Scientist: How does a minibinder grip an exposed strand edge, where backbone groups need hydrogen bonds and greasy side chains lie among charged ones? That is the problem posed by the MIP18 family-like domain-containing protein from Nitrobacter.

The target sequence is: MMDDANIAGTESVSPVGADAADAVNRPPSIPTDEMERMGEGIVGALKTVYDPEIPADLYELGLIYKIIIDDDRMVNIEMTLTSPACPSAAELPGQVKNAVAGVSGVRDAKVAIVWEPPWDPSRMSDEARTVLNMW

The starting binder is: SDEEILRRAVEVLRENGFTVIDEEILREIRRKAKIEEREGYLILELEIFVEKEGRRSLIFLTLQMPLQ

Colleague: The structures and binding effects here are all computed estimates that await experimental confirmation. The binder's third strand pairs with the target's backbone from Y65 to D71, while its other strands reach toward target residues D120 to R129. Each round makes replacements in the best binder so far, the template.

Scientist: Is binding enhanced by S57H with T62Y?

Colleague: No, predicted binding is greatly diminished. On the binder's third strand, H57 keeps serine's hydrogen bond to target D70 and adds packing against target I68 and D70. Y62 keeps the backbone pairing with target Y65 and reaches target R123, but binder Y41 leaves target D120. The contacts, mostly gains, don't explain the drop.

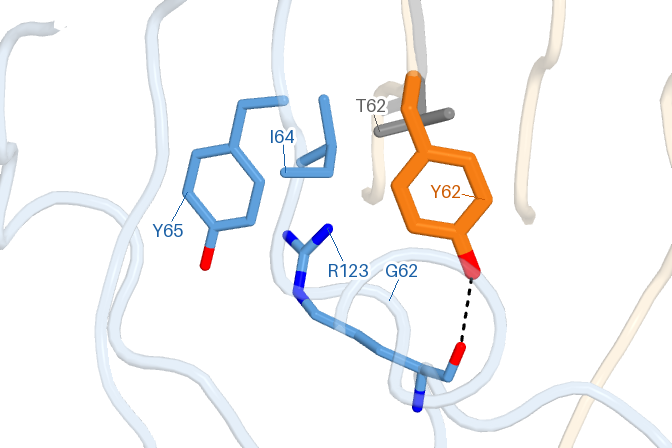
T62Y, with the old side chain gray and the new one orange, beside target I64, Y65 and R123 in blue. The close-ups each come from a single predicted structure, whose polar contacts are dashed; the description keeps to bonds found in a majority of the models.

Scientist: Give a verdict on S57P with I59L: tighter, looser or the same?

Colleague: Much looser, as modelled. In the template, S57 hydrogen-bonds to target D70 and I59 rests on target I68, but the variant has no reliable placement. Proline lacks an amide hydrogen and restricts the backbone, so it may distort the pairing strand.

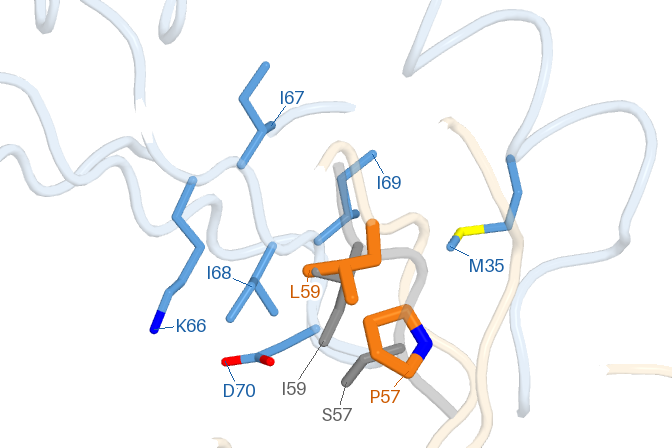
S57P and I59L near target I68, I69 and D70.

Scientist: Compared with the template, does I43L with Q64N improve binding?

Colleague: No, computed binding declines sharply. Position 43, on the second strand, only grazes the target either way. Q64 hydrogen-bonds to target S122 and R123, whereas N64 merely leans on R123, perhaps because it is shorter. The salt bridge from binder E39 to target R129 also goes.

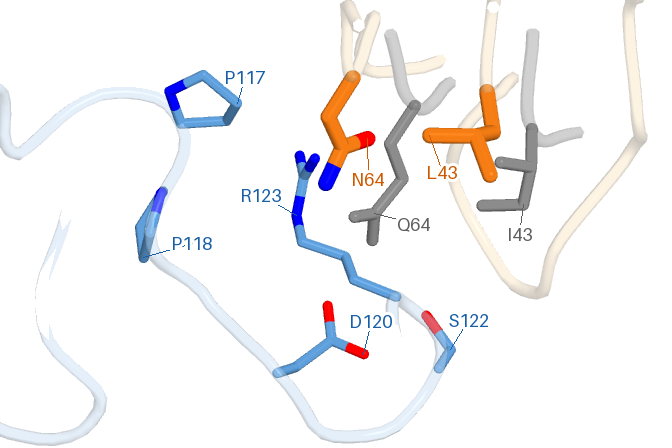
Q64N and I43L near target D120, S122 and R123.

Scientist: Does L58I with L63W enhance binding?

Colleague: No, it is predicted to fall steeply, and no trustworthy complex emerges. The template's L58 nestles against target M35 and I69, while L63 just brushes target R123. Branching near the backbone at 58 or bulk at 63 could be responsible.

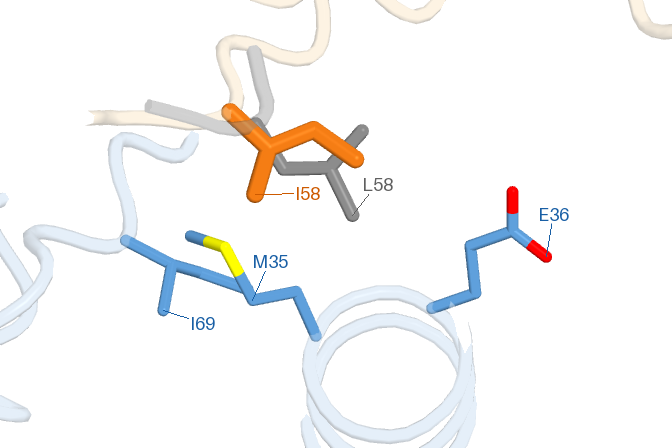
L58I beside target M35, E36 and I69.

Scientist: What is the verdict on R38L with L58S?

Colleague: Far looser in the prediction, with no dependable binding geometry. R38, on the first strand, normally forms a salt bridge with target D126 and a hydrogen bond to the backbone of target M124. Leucine's side chain can do neither, and serine offers little to target M35 and I69, so both replacements may contribute.

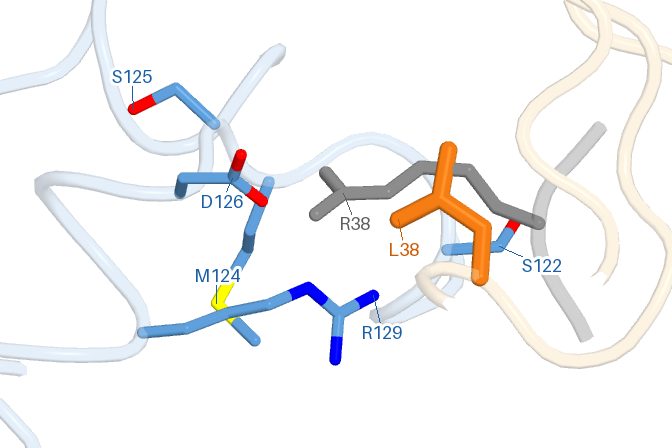
R38L, laid onto the template's pose, near target M124, D126 and R129.

Scientist: Does S57V with L58V improve on the template?

Colleague: No, expected binding declines greatly, and the pose is too uncertain to read. Valine generally suits strands, but it cannot make serine's hydrogen bond to target D70, and it may be too short to replace leucine against target M35 and I69.

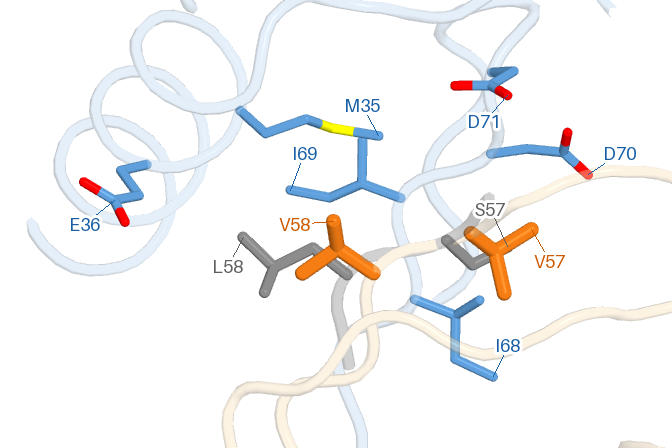
L58V and S57V near target M35, I69 and D70.

Scientist: Is binding enhanced by V12R with L61F?

Colleague: No, modelled binding is much diminished. V12, in the binder's helix, skims target K66, while R12 finds no lasting partner. F61 lies against that lysine as leucine did. Binder K32 gains a salt bridge to target E36, but binder F18 and Y41 lose packing contacts, suggesting an unfavorable shift across the interface.

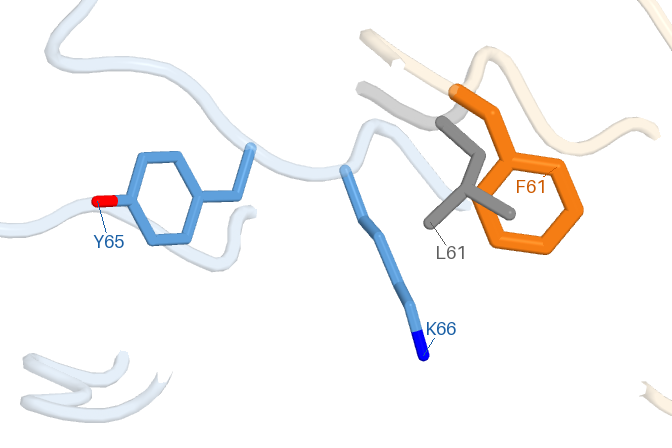
L61F beside target Y65 and K66.

Scientist: Is R38N with R55Q tighter, looser or the same?

Colleague: Far looser, by prediction. N38 hydrogen-bonds to the backbone of target S122 but gives up arginine's links to target M124 and D126. Q55 removes a positive charge near target R26 and makes no stable contact. Any relief from repulsion seems outweighed.

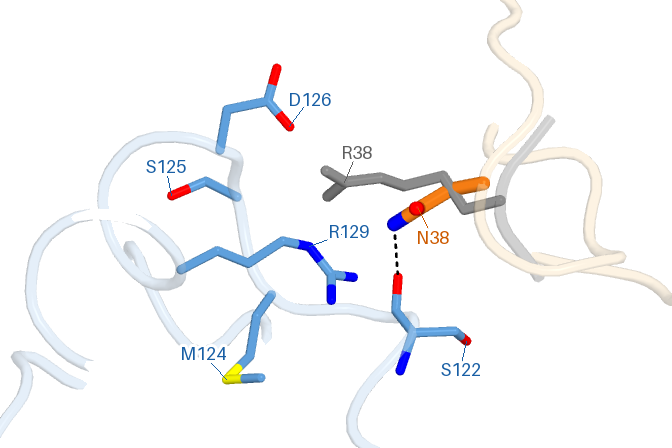
R38N near target S122, M124 and D126.

Scientist: Does E39D with I59L improve binding?

Colleague: No, predicted binding is on a par, so the template stays. In the binder's loop, D39 preserves the salt bridge to target R129. L59 still covers target I68 and also meets target K66. Leucine appears tolerable here, which points toward proline as the trouble in the S57P round.

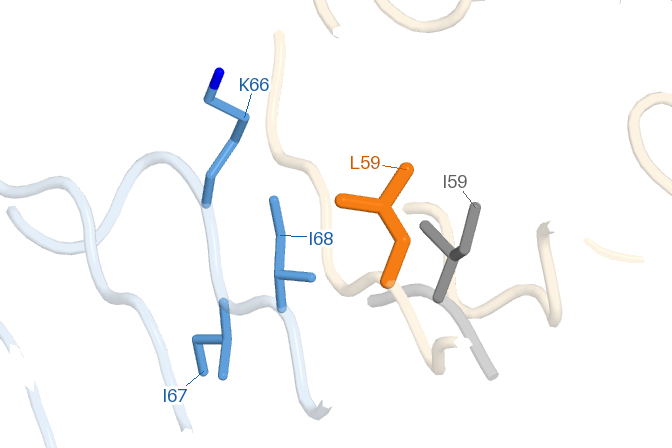
I59L beside target K66, I67 and I68.

Scientist: Does I43K with S57F enhance binding?

Colleague: No, it is computed to be essentially unaltered. K43 remains at the fringe. F57 trades the hydrogen bond to target D70 for packing against that residue and target I68, and binder R55 forms a salt bridge with D70. These gains may offset lost links from binder R38, E39 and Y41.

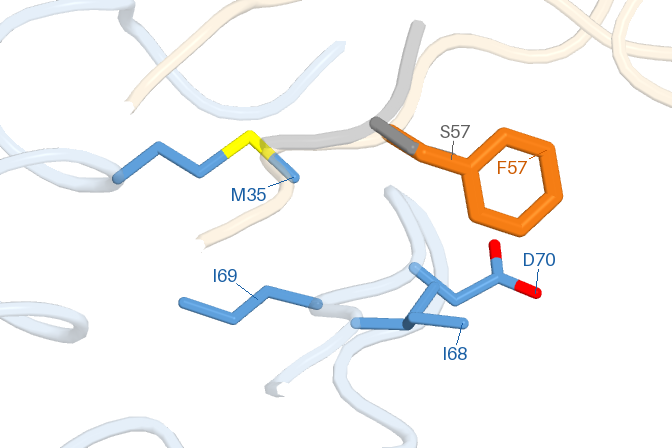
S57F beside target I68 and D70.

Scientist: Give a verdict on I59L with L63F.

Colleague: Much looser, as predicted. L59 stays on target I68, while F63 loses leucine's faint contact with target R123, and binder Q64 loses its hydrogen bond to target S122. Since I59L is tolerated alongside E39D, the larger ring at 63 is the likelier cause.

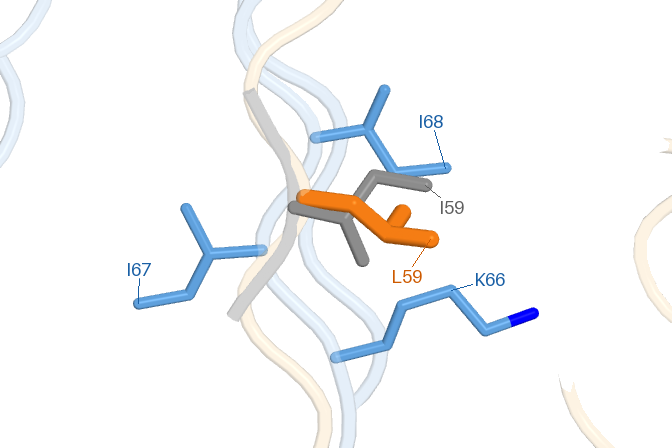
I59L with target K66, I67 and I68.

Scientist: Against the template, does N16I with F60V improve binding?

Colleague: No, modelled binding declines steeply. In the helix, I16 loses asparagine's contact with target K66. V60 still pairs with target I67 but no longer reaches target G39. Glycine leaves room on a helix surface, which a ring probably fills better than valine.

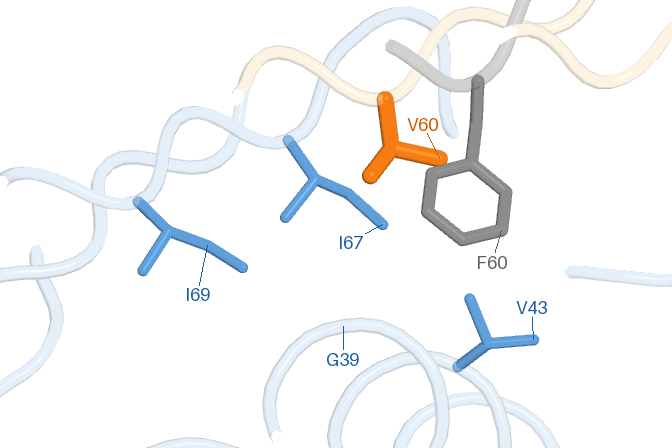
F60V near target G39, V43 and I67.

Scientist: Is binding enhanced by R56H with I59F?

Colleague: No, it is expected to be far weaker, and the binder cannot be placed with confidence. The template's R56 hydrogen-bonds to target T32 and the backbone of target I30, while pairing with target D71. Histidine may lack that reach, and phenylalanine may crowd target I68.

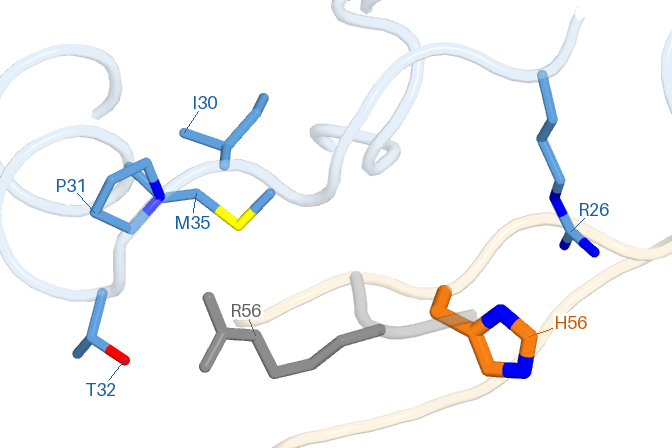
R56H, laid onto the template's pose, near target I30, P31 and T32.

Scientist: Tighter, looser or the same for N16D with Y41N?

Colleague: Tighter, the prediction says, and this becomes the template. D16 turns simple contact with target K66 into a salt bridge. On the second strand, N41 hydrogen-bonds to target S122, where tyrosine lay against target D120 and S122. Both plausibly suit their polar partners, but neither can be credited alone.

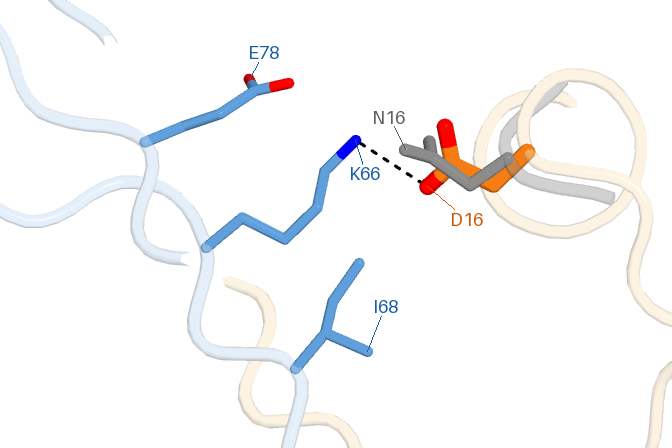
N16D near target K66, I68 and E78.

Scientist: Does I43E with L58Y improve on this new template?

Colleague: No, computed binding declines. E43 loses the packing that isoleucine now makes with target S122. Y58 keeps leucine's contacts and adds target E36, but binder F49 loses that same residue, so the ring may simply displace a neighbor.

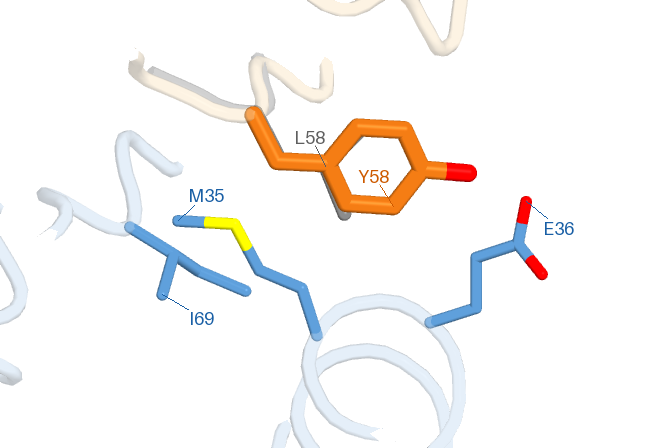
L58Y beside target M35, E36 and I69.

Scientist: Does I59V with Q64M enhance binding?

Colleague: Yes, predicted binding is enhanced, and both replacements join the template. V59 still sits on target I68. M64 keeps glutamine's packing against target D120 and R123 without its hydrogen bond, and binder R38 loses its salt bridge to target D126. Binder E39 no longer lies near the like-charged target D120, which may help, but the contacts don't clearly explain the gain.

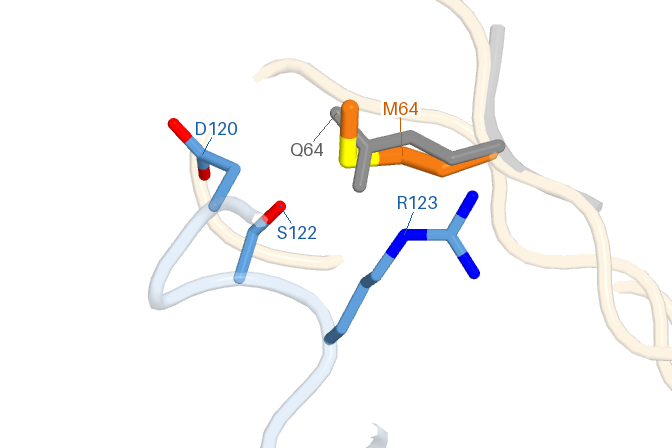
Q64M beside target D120, S122 and R123.

Scientist: What is the verdict on F60Y with M64Q?

Colleague: About the same, as modelled, so neither is kept. Y60 retains the ring's contacts with target G39 and I67 and adds target V43. Q64 touches target R123 but loses methionine's contact with target D120. The effects could be small, or could cancel.

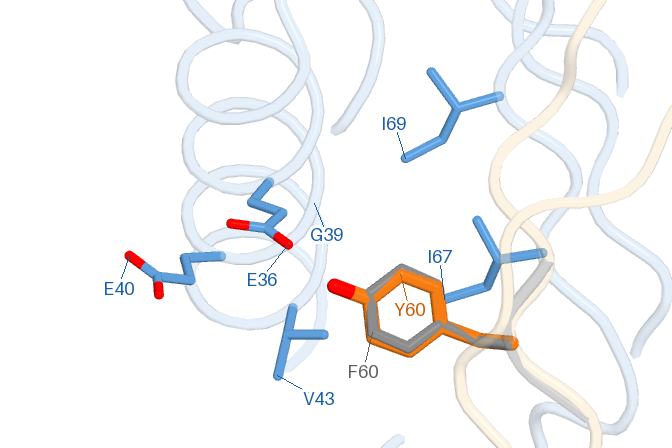
F60Y near target G39, V43 and I67.

Scientist: Does E39D with R55K improve binding over the template?

Colleague: No, expected binding is on a par, and the template stands. Where E39 hardly reaches the target, D39 meets target S122 and forms a salt bridge with target R129, while binder R38 regains target D126. K55 loses a glancing contact with target D72. The added salt bridges may be worth little because water competes for those charges.

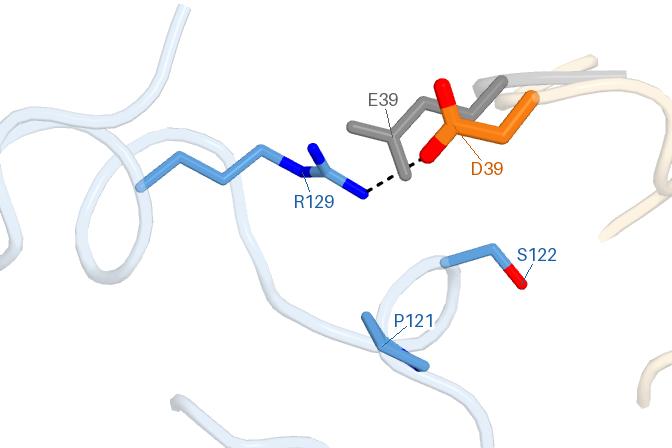
E39D near target P121, S122 and R129.

Scientist: Which design is best overall?

Colleague: The one carrying N16D, Y41N, I59V and Q64M. It is predicted to bind far better than the start, with a confidently modelled interface.

Its sequence is: SDEEILRRAVEVLREDGFTVIDEEILREIRRKAKIEEREGNLILELEIFVEKEGRRSLVFLTLMMPLQ

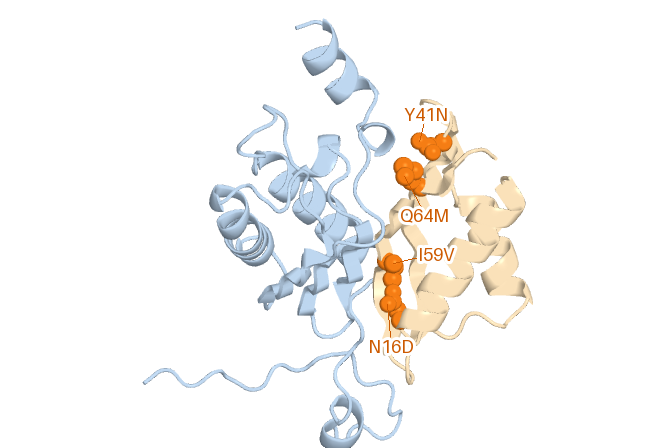
The whole final complex, with the target pale blue, the binder pale orange and side chains that differ from the start as orange spheres.

Scientist: What does this target want from a binder?

Colleague: The predictions favor a strand whose positions 56, 58, 60 and 62 pair with the backbone of target D71, I69, I67 and Y65. Along it, they favor a long hydrogen-bonding arginine at 56, leucine at 58 against target M35 and I69, an aliphatic residue at 59 over target I68, and an aromatic ring at 60 over target G39. Serine fits 57, though phenylalanine appears tolerable.

Around that strand, the preferred design has aspartate at 16 facing target K66, asparagine at 41 for target S122, arginine at 38 reaching the backbone of target M124, and methionine at 64 along target R123, where glutamine may also serve.

Because the replacements come in pairs, individual blame is an inference. Still, the predictions argue against proline at 57, smaller or beta-branched residues at 58, aromatics at 61 to 63, and shortening the side chains at 38, 56, 60 or 64. Nor does an extra contact guarantee that predicted binding improves.